# Shaping a nanobody against a NifB/NifX family protein

The target is a NifB/NifX family molybdenum-iron cluster-binding protein from Fundidesulfovibrio.

Target sequence: MRSKRVLIPLYRDEVAPRFDLASAALVAVVTPGEEAIPTTDFLLPQPSAEGVCDLVLQKDVDVVICGAIEEEYYHYLRWKRVEVLDNVAAPARVALERFAKGALRAGDILFAKGGSDAR

The site consists of an exposed strand, the loop that follows it and a neighboring helix. The binder is a 125-residue nanobody (VHH).

Starting binder sequence: DVQLVESGGGLVNPGGSLRLSCAASGRTSSVRVVGWFRQAPGKEREFVVAIFGDRILNDAVSLEGRFTISRDNAKNTVYLQINSLRPEDTAVYYCASAQFVSVSDYGDPSSYEYWGQGTLVTVSS

Folding the sequences together gives this model.
Amino acid sequence: MRSKRVLIPLYRDEVAPRFDLASAALVAVVTPGEEAIPTTDFLLPQPSAEGVCDLVLQKDVDVVICGAIEEEYYHYLRWKRVEVLDNVAAPARVALERFAKGALRAGDILFAKGGSDAR
Amino acid sequence: DVQLVESGGGLVNPGGSLRLSCAASGRTSSVRVVGWFRQAPGKEREFVVAIFGDRILNDAVSLEGRFTISRDNAKNTVYLQINSLRPEDTAVYYCASAQFVSVSDYGDPSSYEYWGQGTLVTVSS
């Protein structure tokens, strides 16, 4: 498969809990067979779902990994042929790496505690 | 495409004030980030301040509190109010625009796609 462009709305270093309240988003290029995943963190003009959607379109994003998203924006992105993996709770880099391995699913909760972090 | 035209430069005494304007025309829907840069004689172009939606993107120059950026979307115009002018503020002031900028490079001229011709501010005694 060809490279996929992935957008993750951010809260600090985590997937933003709400799609409409992020003040930044990372955009990554995931290329099959490559370990390196180049990313860029983009500023958003203000927290809004519209701002995230504008960035998705401007950067030709294929996949959004996000937290909670209102139904109207979910369907808007799907209508634009963007895959949406919603209700993900994870550090952004962890979610991205699981996506690259084909293992990320909507609703995944990937915060490890204690002995599960490095195993 | 996009054209940016600066105006409002001139000769002012130290302690004075100027308001610079950056008027955008053409495909103005792509004018999302507007930044001000300045270039003094013999110096490299220096980031002053930018505006992106409701966000003001500052650095050390603008954080002195003498520079205020604002935007009038109805007129597609961004303003830079410069107060308490000093001789070291003498420079050509440029506005520049981009659709998006990253967290780490919004002060880098290479992040901006469109540039105005510049307006000269001269501060003398």

Numbering is sequential along each chain, with no antibody scheme applied. On the target, the strand includes T40, D41, F42 and L43, the loop carries L44 and P45, and the helix presents G51, D54, L55 and Q58.

At the start, binder CDR3 pairs with the strand through backbone hydrogen bonds from V101 and V103, while its Q99 and F100 meet the helix. In CDR2, F52, D54, R55 and L57 gather around target L43 to P45. In CDR1, R32 forms a salt bridge with the target's own D54.

All structures and changes in binding here are computed, not measured. Each round makes substitutions in the template, meaning the best design so far.

## Round 1: G53→S

How does G53→S rate as a change to binding?

Result: Very harmful, the prediction says.

Binder G53 sits in CDR2, just brushing target P45 and Q46. With serine there, the nanobody cannot be placed reliably on the target. Glycine needs little room and allows backbone angles that other residues resist, and either property may matter here. The starting design remains the template.

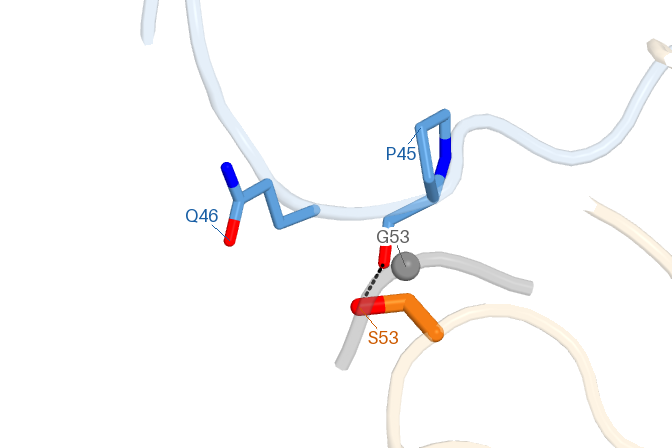
G53→S beside target P45 and Q46, with the old side chain in gray, the new one in orange and target residues in blue. Throughout, dashed lines are the polar contacts of just the one model drawn; only those that persist from model to model count as bonds in the text.

## Round 2: V103→S

Gain, loss or no change from V103→S?

Result: A predicted loss.

Binder V103 makes a backbone hydrogen bond with target D41 and rests against D41 and L43. The serine variant has no dependable modelled arrangement. Serine could make the same backbone bond, so the likelier problem is that its small polar side chain covers the strand poorly. The substitution is dropped.

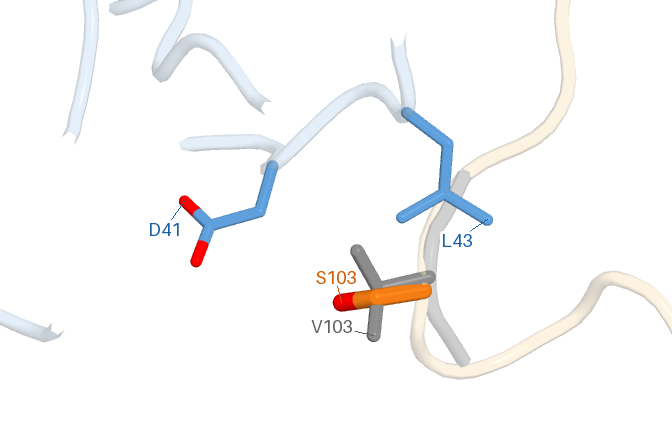
V103→S with target D41 and L43.

## Round 3: F52→A/V103→R

True or false: relative to the template, F52→A/V103→R would favor binding?

Result: True; predicted binding improves.

Binder R103 keeps valine's backbone bond and its packing against target D41 and L43, and adds a salt bridge to D41. Arginine suits such a spot, offering a hydrocarbon stem to the leucine and a positive tip to the aspartate.

In CDR2, F52 covers target L43, L44 and P45, whereas alanine reaches only P45. Binder F100 picks up contact with L44, while binder R55 loses its hold on target S23, L44 and P45. The salt bridge is a plausible source of the gain, but neither substitution is tested alone. Both enter the template.

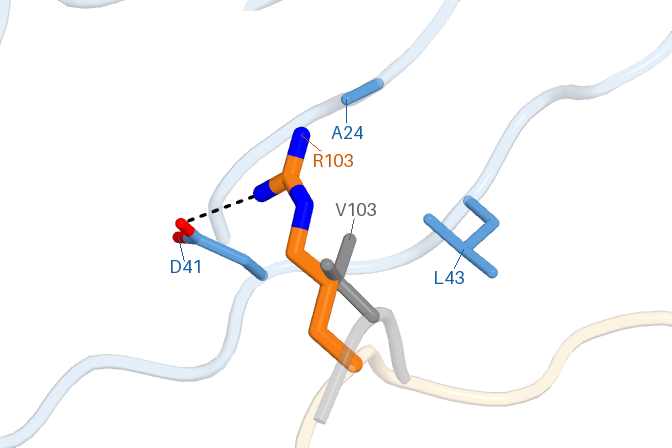
V103→R with target A24, D41 and L43.

## Round 4: L57→V

Is the interaction likely to be reinforced by L57→V?

Result: No, it is predicted to be severely undermined.

Binder L57, in CDR2, makes a hydrophobic contact with target L43. Valine is also hydrophobic, but it is shorter and branches nearer the backbone, so it may fail to reach. The variant gives no trustworthy complex in which to check this. L57 stays.

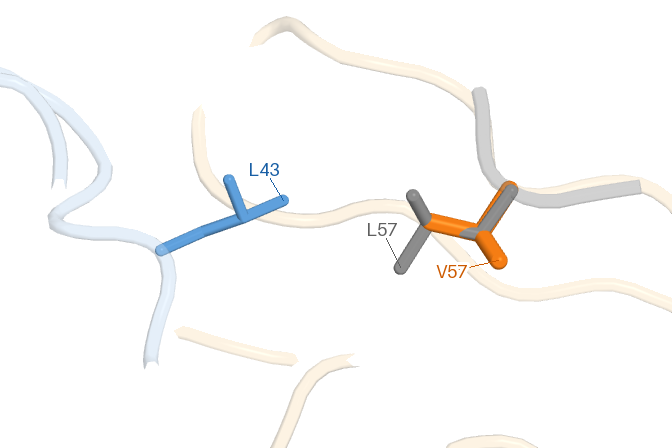
L57→V with target L43.

## Round 5: G53→R

In which direction does G53→R shift affinity?

Result: Downward; predicted affinity drops sharply.

A long, charged side chain replaces the glycine that grazes target P45 and Q46, and the binder's position becomes uncertain. Small serine also fares badly, which suggests that the difficulty lies in having a side chain here at all. The template keeps G53.

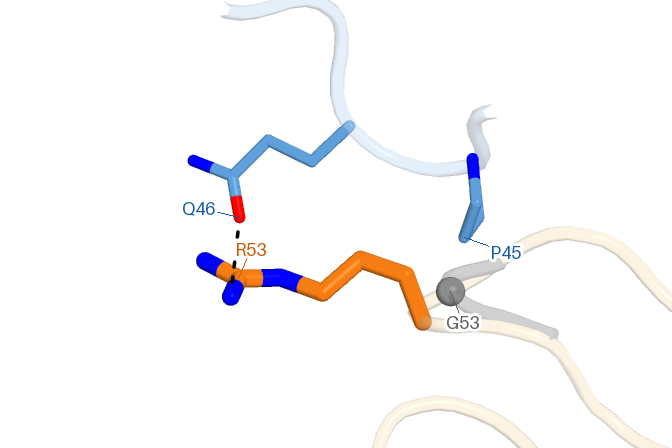
G53→R with target P45 and Q46.

## Round 6: R32→H/Q99→L

Is the R32→H/Q99→L variant predicted to strengthen or weaken binding?

Result: Predicted to weaken it greatly.

In the template, binder R32 forms a salt bridge with target D54, and binder Q99 lightly meets D54 and Q58. Histidine is shorter than arginine and mostly uncharged, while leucine's side chain cannot form hydrogen bonds. The pair may therefore match this polar part of the helix poorly, although no reliable structure emerges and the two effects cannot be separated. Neither is kept.

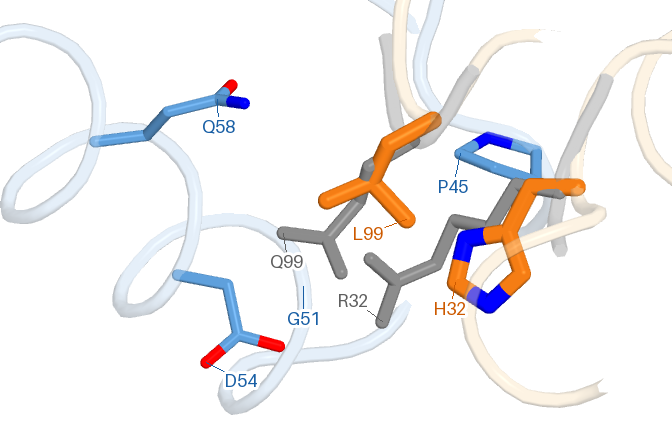
R32→H/Q99→L with target P45, G51, D54 and Q58.

## Round 7: G53→K

How does G53→K rate as a change to binding?

Result: Strongly harmful to predicted binding.

Lysine lies against target Q46, where glycine only skims P45 and Q46, so the contacts alone do not explain the loss. Taken with serine and arginine, the result suggests that the shape of CDR2 depends on glycine, and that a closer contact cannot repay the cost of disturbing it. The template is unchanged.

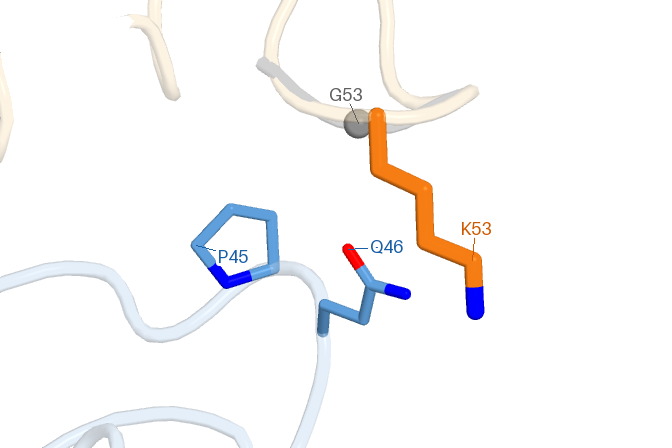
G53→K with target P45 and Q46.

## Round 8: A98→I/S104→D

Gain, loss or no change from A98→I/S104→D?

Result: A computed gain.

Neither CDR3 position touches the target consistently, before or after, but other contacts shift. Binder R32 gives up its salt bridge with target D54 and settles against P45. Binder Q99 gains a hydrogen bond to that same D54, and binder R55 regains one to the backbone of target S23.

The substitutions may act indirectly on the shape of CDR3, and their separate contributions are unknown. Both are carried forward.

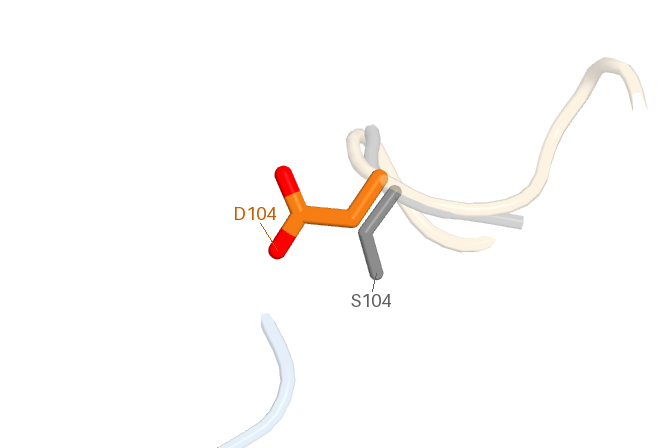
S104→D, with no target residue close enough to be drawn.

## Round 9: R32→Q/R55→Y

True or false: relative to the template, R32→Q/R55→Y would favor binding?

Result: False; it is expected to disfavor binding.

Binder R32 leans on target P45 and hydrogen-bonds to Q46, but glutamine hardly reaches either. Binder R55 hydrogen-bonds to the backbone of target S23 and L44 and lies against L43, whereas tyrosine makes no lasting contact. Arginine's flexible, donor-rich side chain suits backbone carbonyls in a way that a rigid ring probably cannot copy. A new contact between binder S102 and target F42 does not make up the difference, and the pair is set aside.

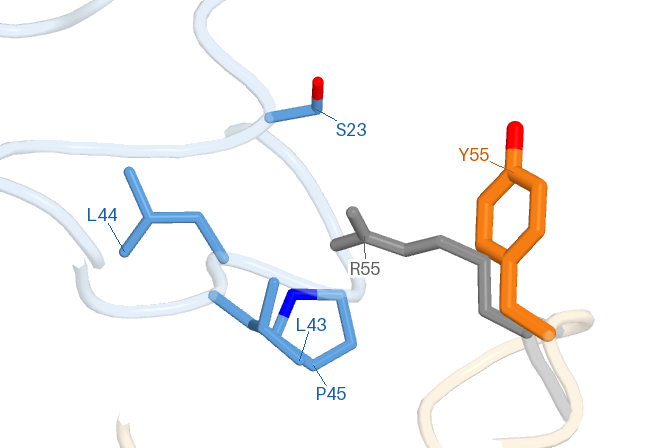
R55→Y with target S23, L43, L44 and P45.

## Round 10: A52→G/F100→W

Is the interaction likely to be reinforced by A52→G/F100→W?

Result: No, the modelled interaction is badly undermined.

Binder F100 lies between the target's loop and helix, against L44, P45, D54, L55 and Q58, while binder A52 touches P45. The variant finds no convincing placement. Tryptophan may be too bulky for the space, and glycine removes alanine's methyl group while loosening the backbone. Either could be responsible, and both are discarded.

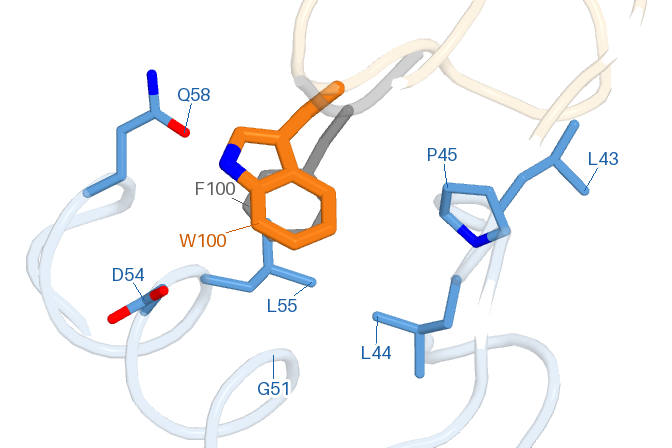
F100→W with target L43, L44, P45, G51, D54, L55 and Q58.

## Round 11: A52→M/R55→N

In which direction does A52→M/R55→N shift affinity?

Result: Downward; computed affinity falls steeply.

Methionine extends the packing at binder position 52 from target P45 to L43 and L44 as well. The short N55, however, loses arginine's bonds to the backbone of target S23 and L44 and its contact with L43, and merely grazes P45. At target D54, binder R32 regains its salt bridge as binder Q99 loses its hydrogen bond.

As in round 9, losing R55 is a reasonable suspect, though methionine may contribute. The template stands.

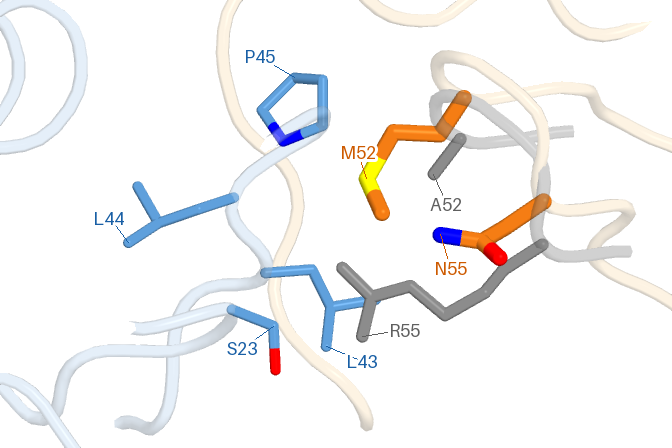
A52→M/R55→N with target S23, L43, L44 and P45.

## Round 12: F100→W/R103→H

Is the F100→W/R103→H variant predicted to strengthen or weaken binding?

Result: Predicted to weaken it by a wide margin.

Tryptophan again replaces the phenylalanine between the target's loop and helix. Histidine, meanwhile, is unlikely to sustain the salt bridge from binder R103 to target D41, and may cover L43 less well. The complex is too uncertain for new contacts to be read, so both explanations are inferences. Neither substitution is adopted.

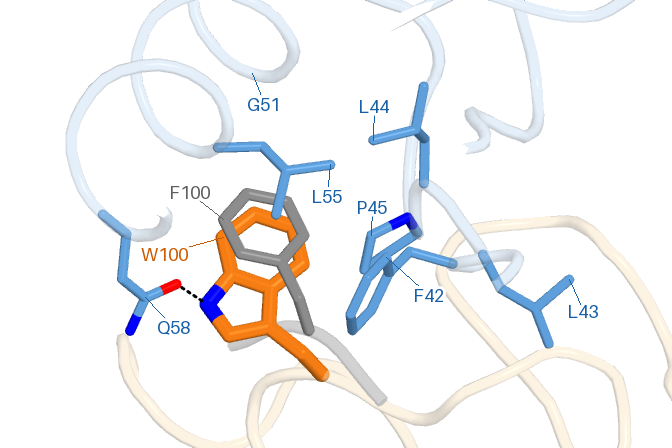
F100→W with target F42, L43, L44, P45, G51, L55 and Q58.

## Round 13: R32→Y/F100→Y

How does R32→Y/F100→Y rate as a change to binding?

Result: Expected to be very harmful.

Tyrosine at binder position 100 adds a hydroxyl near target L44 and L55, where it might be buried without a partner. At position 32, a stiff ring replaces the arginine that reaches target P45 and Q46. No well-defined binding mode results, and the blame cannot be divided. R32 and F100 remain.

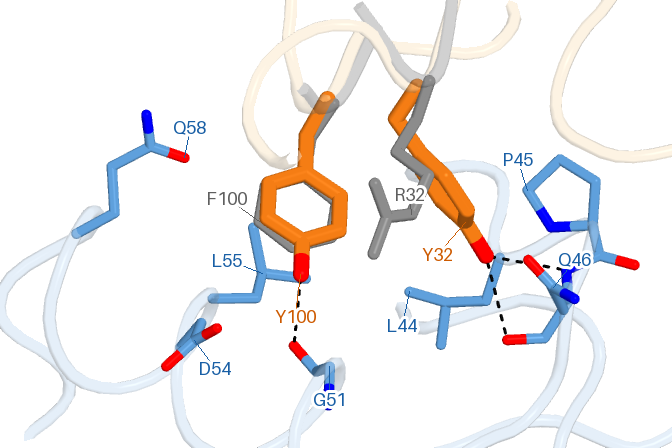
R32→Y/F100→Y with target L44, P45, Q46, G51, D54, L55 and Q58.

## Round 14: S102→R

Gain, loss or no change from S102→R?

Result: A gain in predicted binding.

Binder S102, in CDR3, only skims target T40, D41 and F42. Arginine packs against T40 and F42, with no salt bridge seen. Nearby, binder F100 gains contact with F42 and binder V101 with L43, although Q99 loses its hydrogen bond to target D54.

This substitution is made alone, so it earns the credit, probably because its long side chain covers more of the strand. R102 joins the template.

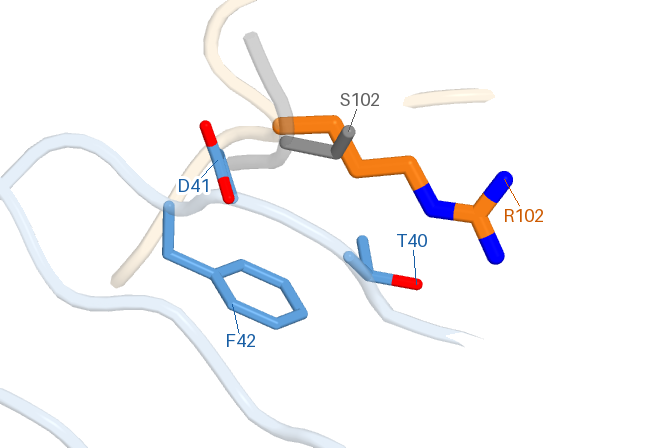
S102→R with target T40, D41 and F42.

## Round 15: R32→Q/E113→D

True or false: relative to the template, R32→Q/E113→D would favor binding?

Result: False; predicted binding stays about the same.

Binder Q32 rests on target P45 as arginine does, and CDR3 position 113 has no stable target contact with either acid. Binder Q99 gains a hydrogen bond to target D54 and binder F100 meets G51, without net benefit.

This tolerance of glutamine points toward R55→Y as the problem in round 9, although the template and partner substitution differ. The pair is not carried forward.

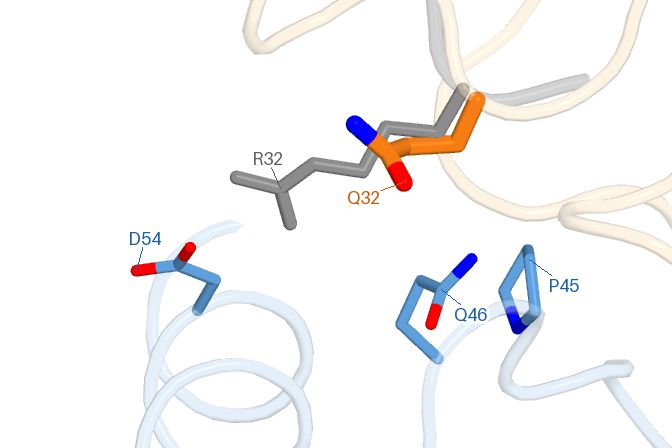
R32→Q with target P45, Q46 and D54.

## Round 16: D108→P

Is the interaction likely to be reinforced by D108→P?

Result: No, it is predicted to be undermined.

Neither residue at this CDR3 position engages the target steadily, yet binder F100 loses its contact with target F42. Proline restricts the backbone and may distort the loop from a distance. D108 is retained.

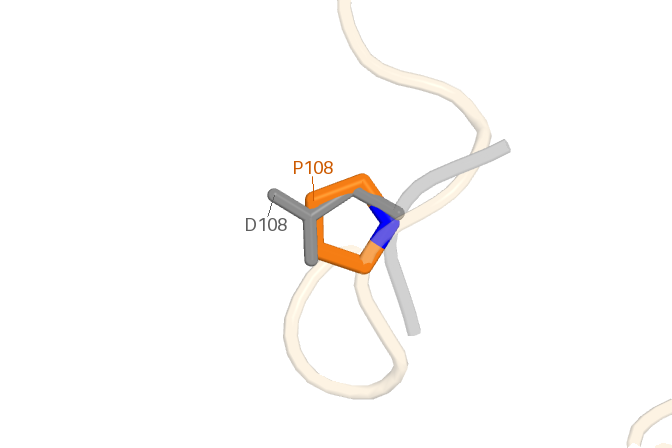
D108→P, with no target residue near enough to be drawn.

## The resulting design

The best design carries F52→A/A98→I/S102→R/V103→R/S104→D, from rounds 3, 8 and 14. Its predicted binding is far better than that of the starting nanobody, and its interface is modelled with confidence.

Final binder sequence: DVQLVESGGGLVNPGGSLRLSCAASGRTSSVRVVGWFRQAPGKEREFVVAIAGDRILNDAVSLEGRFTISRDNAKNTVYLQINSLRPEDTAVYYCASIQFVRRDDYGDPSSYEYWGQGTLVTVSS

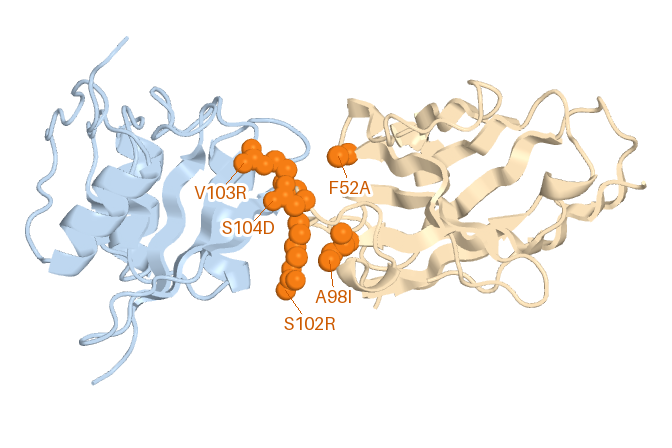
The whole final complex, with the target in pale blue, the binder in pale orange and the side chains that differ from the start as orange spheres.

## What this target wants from a binder

The predictions favor a CDR3 that pairs with the target strand through the backbones of binder positions 101 and 103 and covers it with long side chains. Arginine suits position 102, over target T40 and F42. It also appears to suit 103, where it packs against target A24 and L43 and forms a salt bridge with D41. Binder F100 spans strand, loop and helix. Every variant with tryptophan or tyrosine there fares far worse, though each includes a second substitution.

In CDR2, the predictions favor glycine at 53, leucine at 57 against target L43, and probably arginine at 55 to reach the backbone of target S23 and L44. Alanine suffices at 52 alongside R103. Elsewhere in the binder, Q99 offers a hydrogen bond to target Q58, position 32 appears to accept arginine or glutamine against P45, and I98 and D104 help as a pair without steady contacts of their own.

The changes to avoid, on these predictions, are adding a side chain at 53, shortening L57, placing serine at 103 and introducing proline at 108.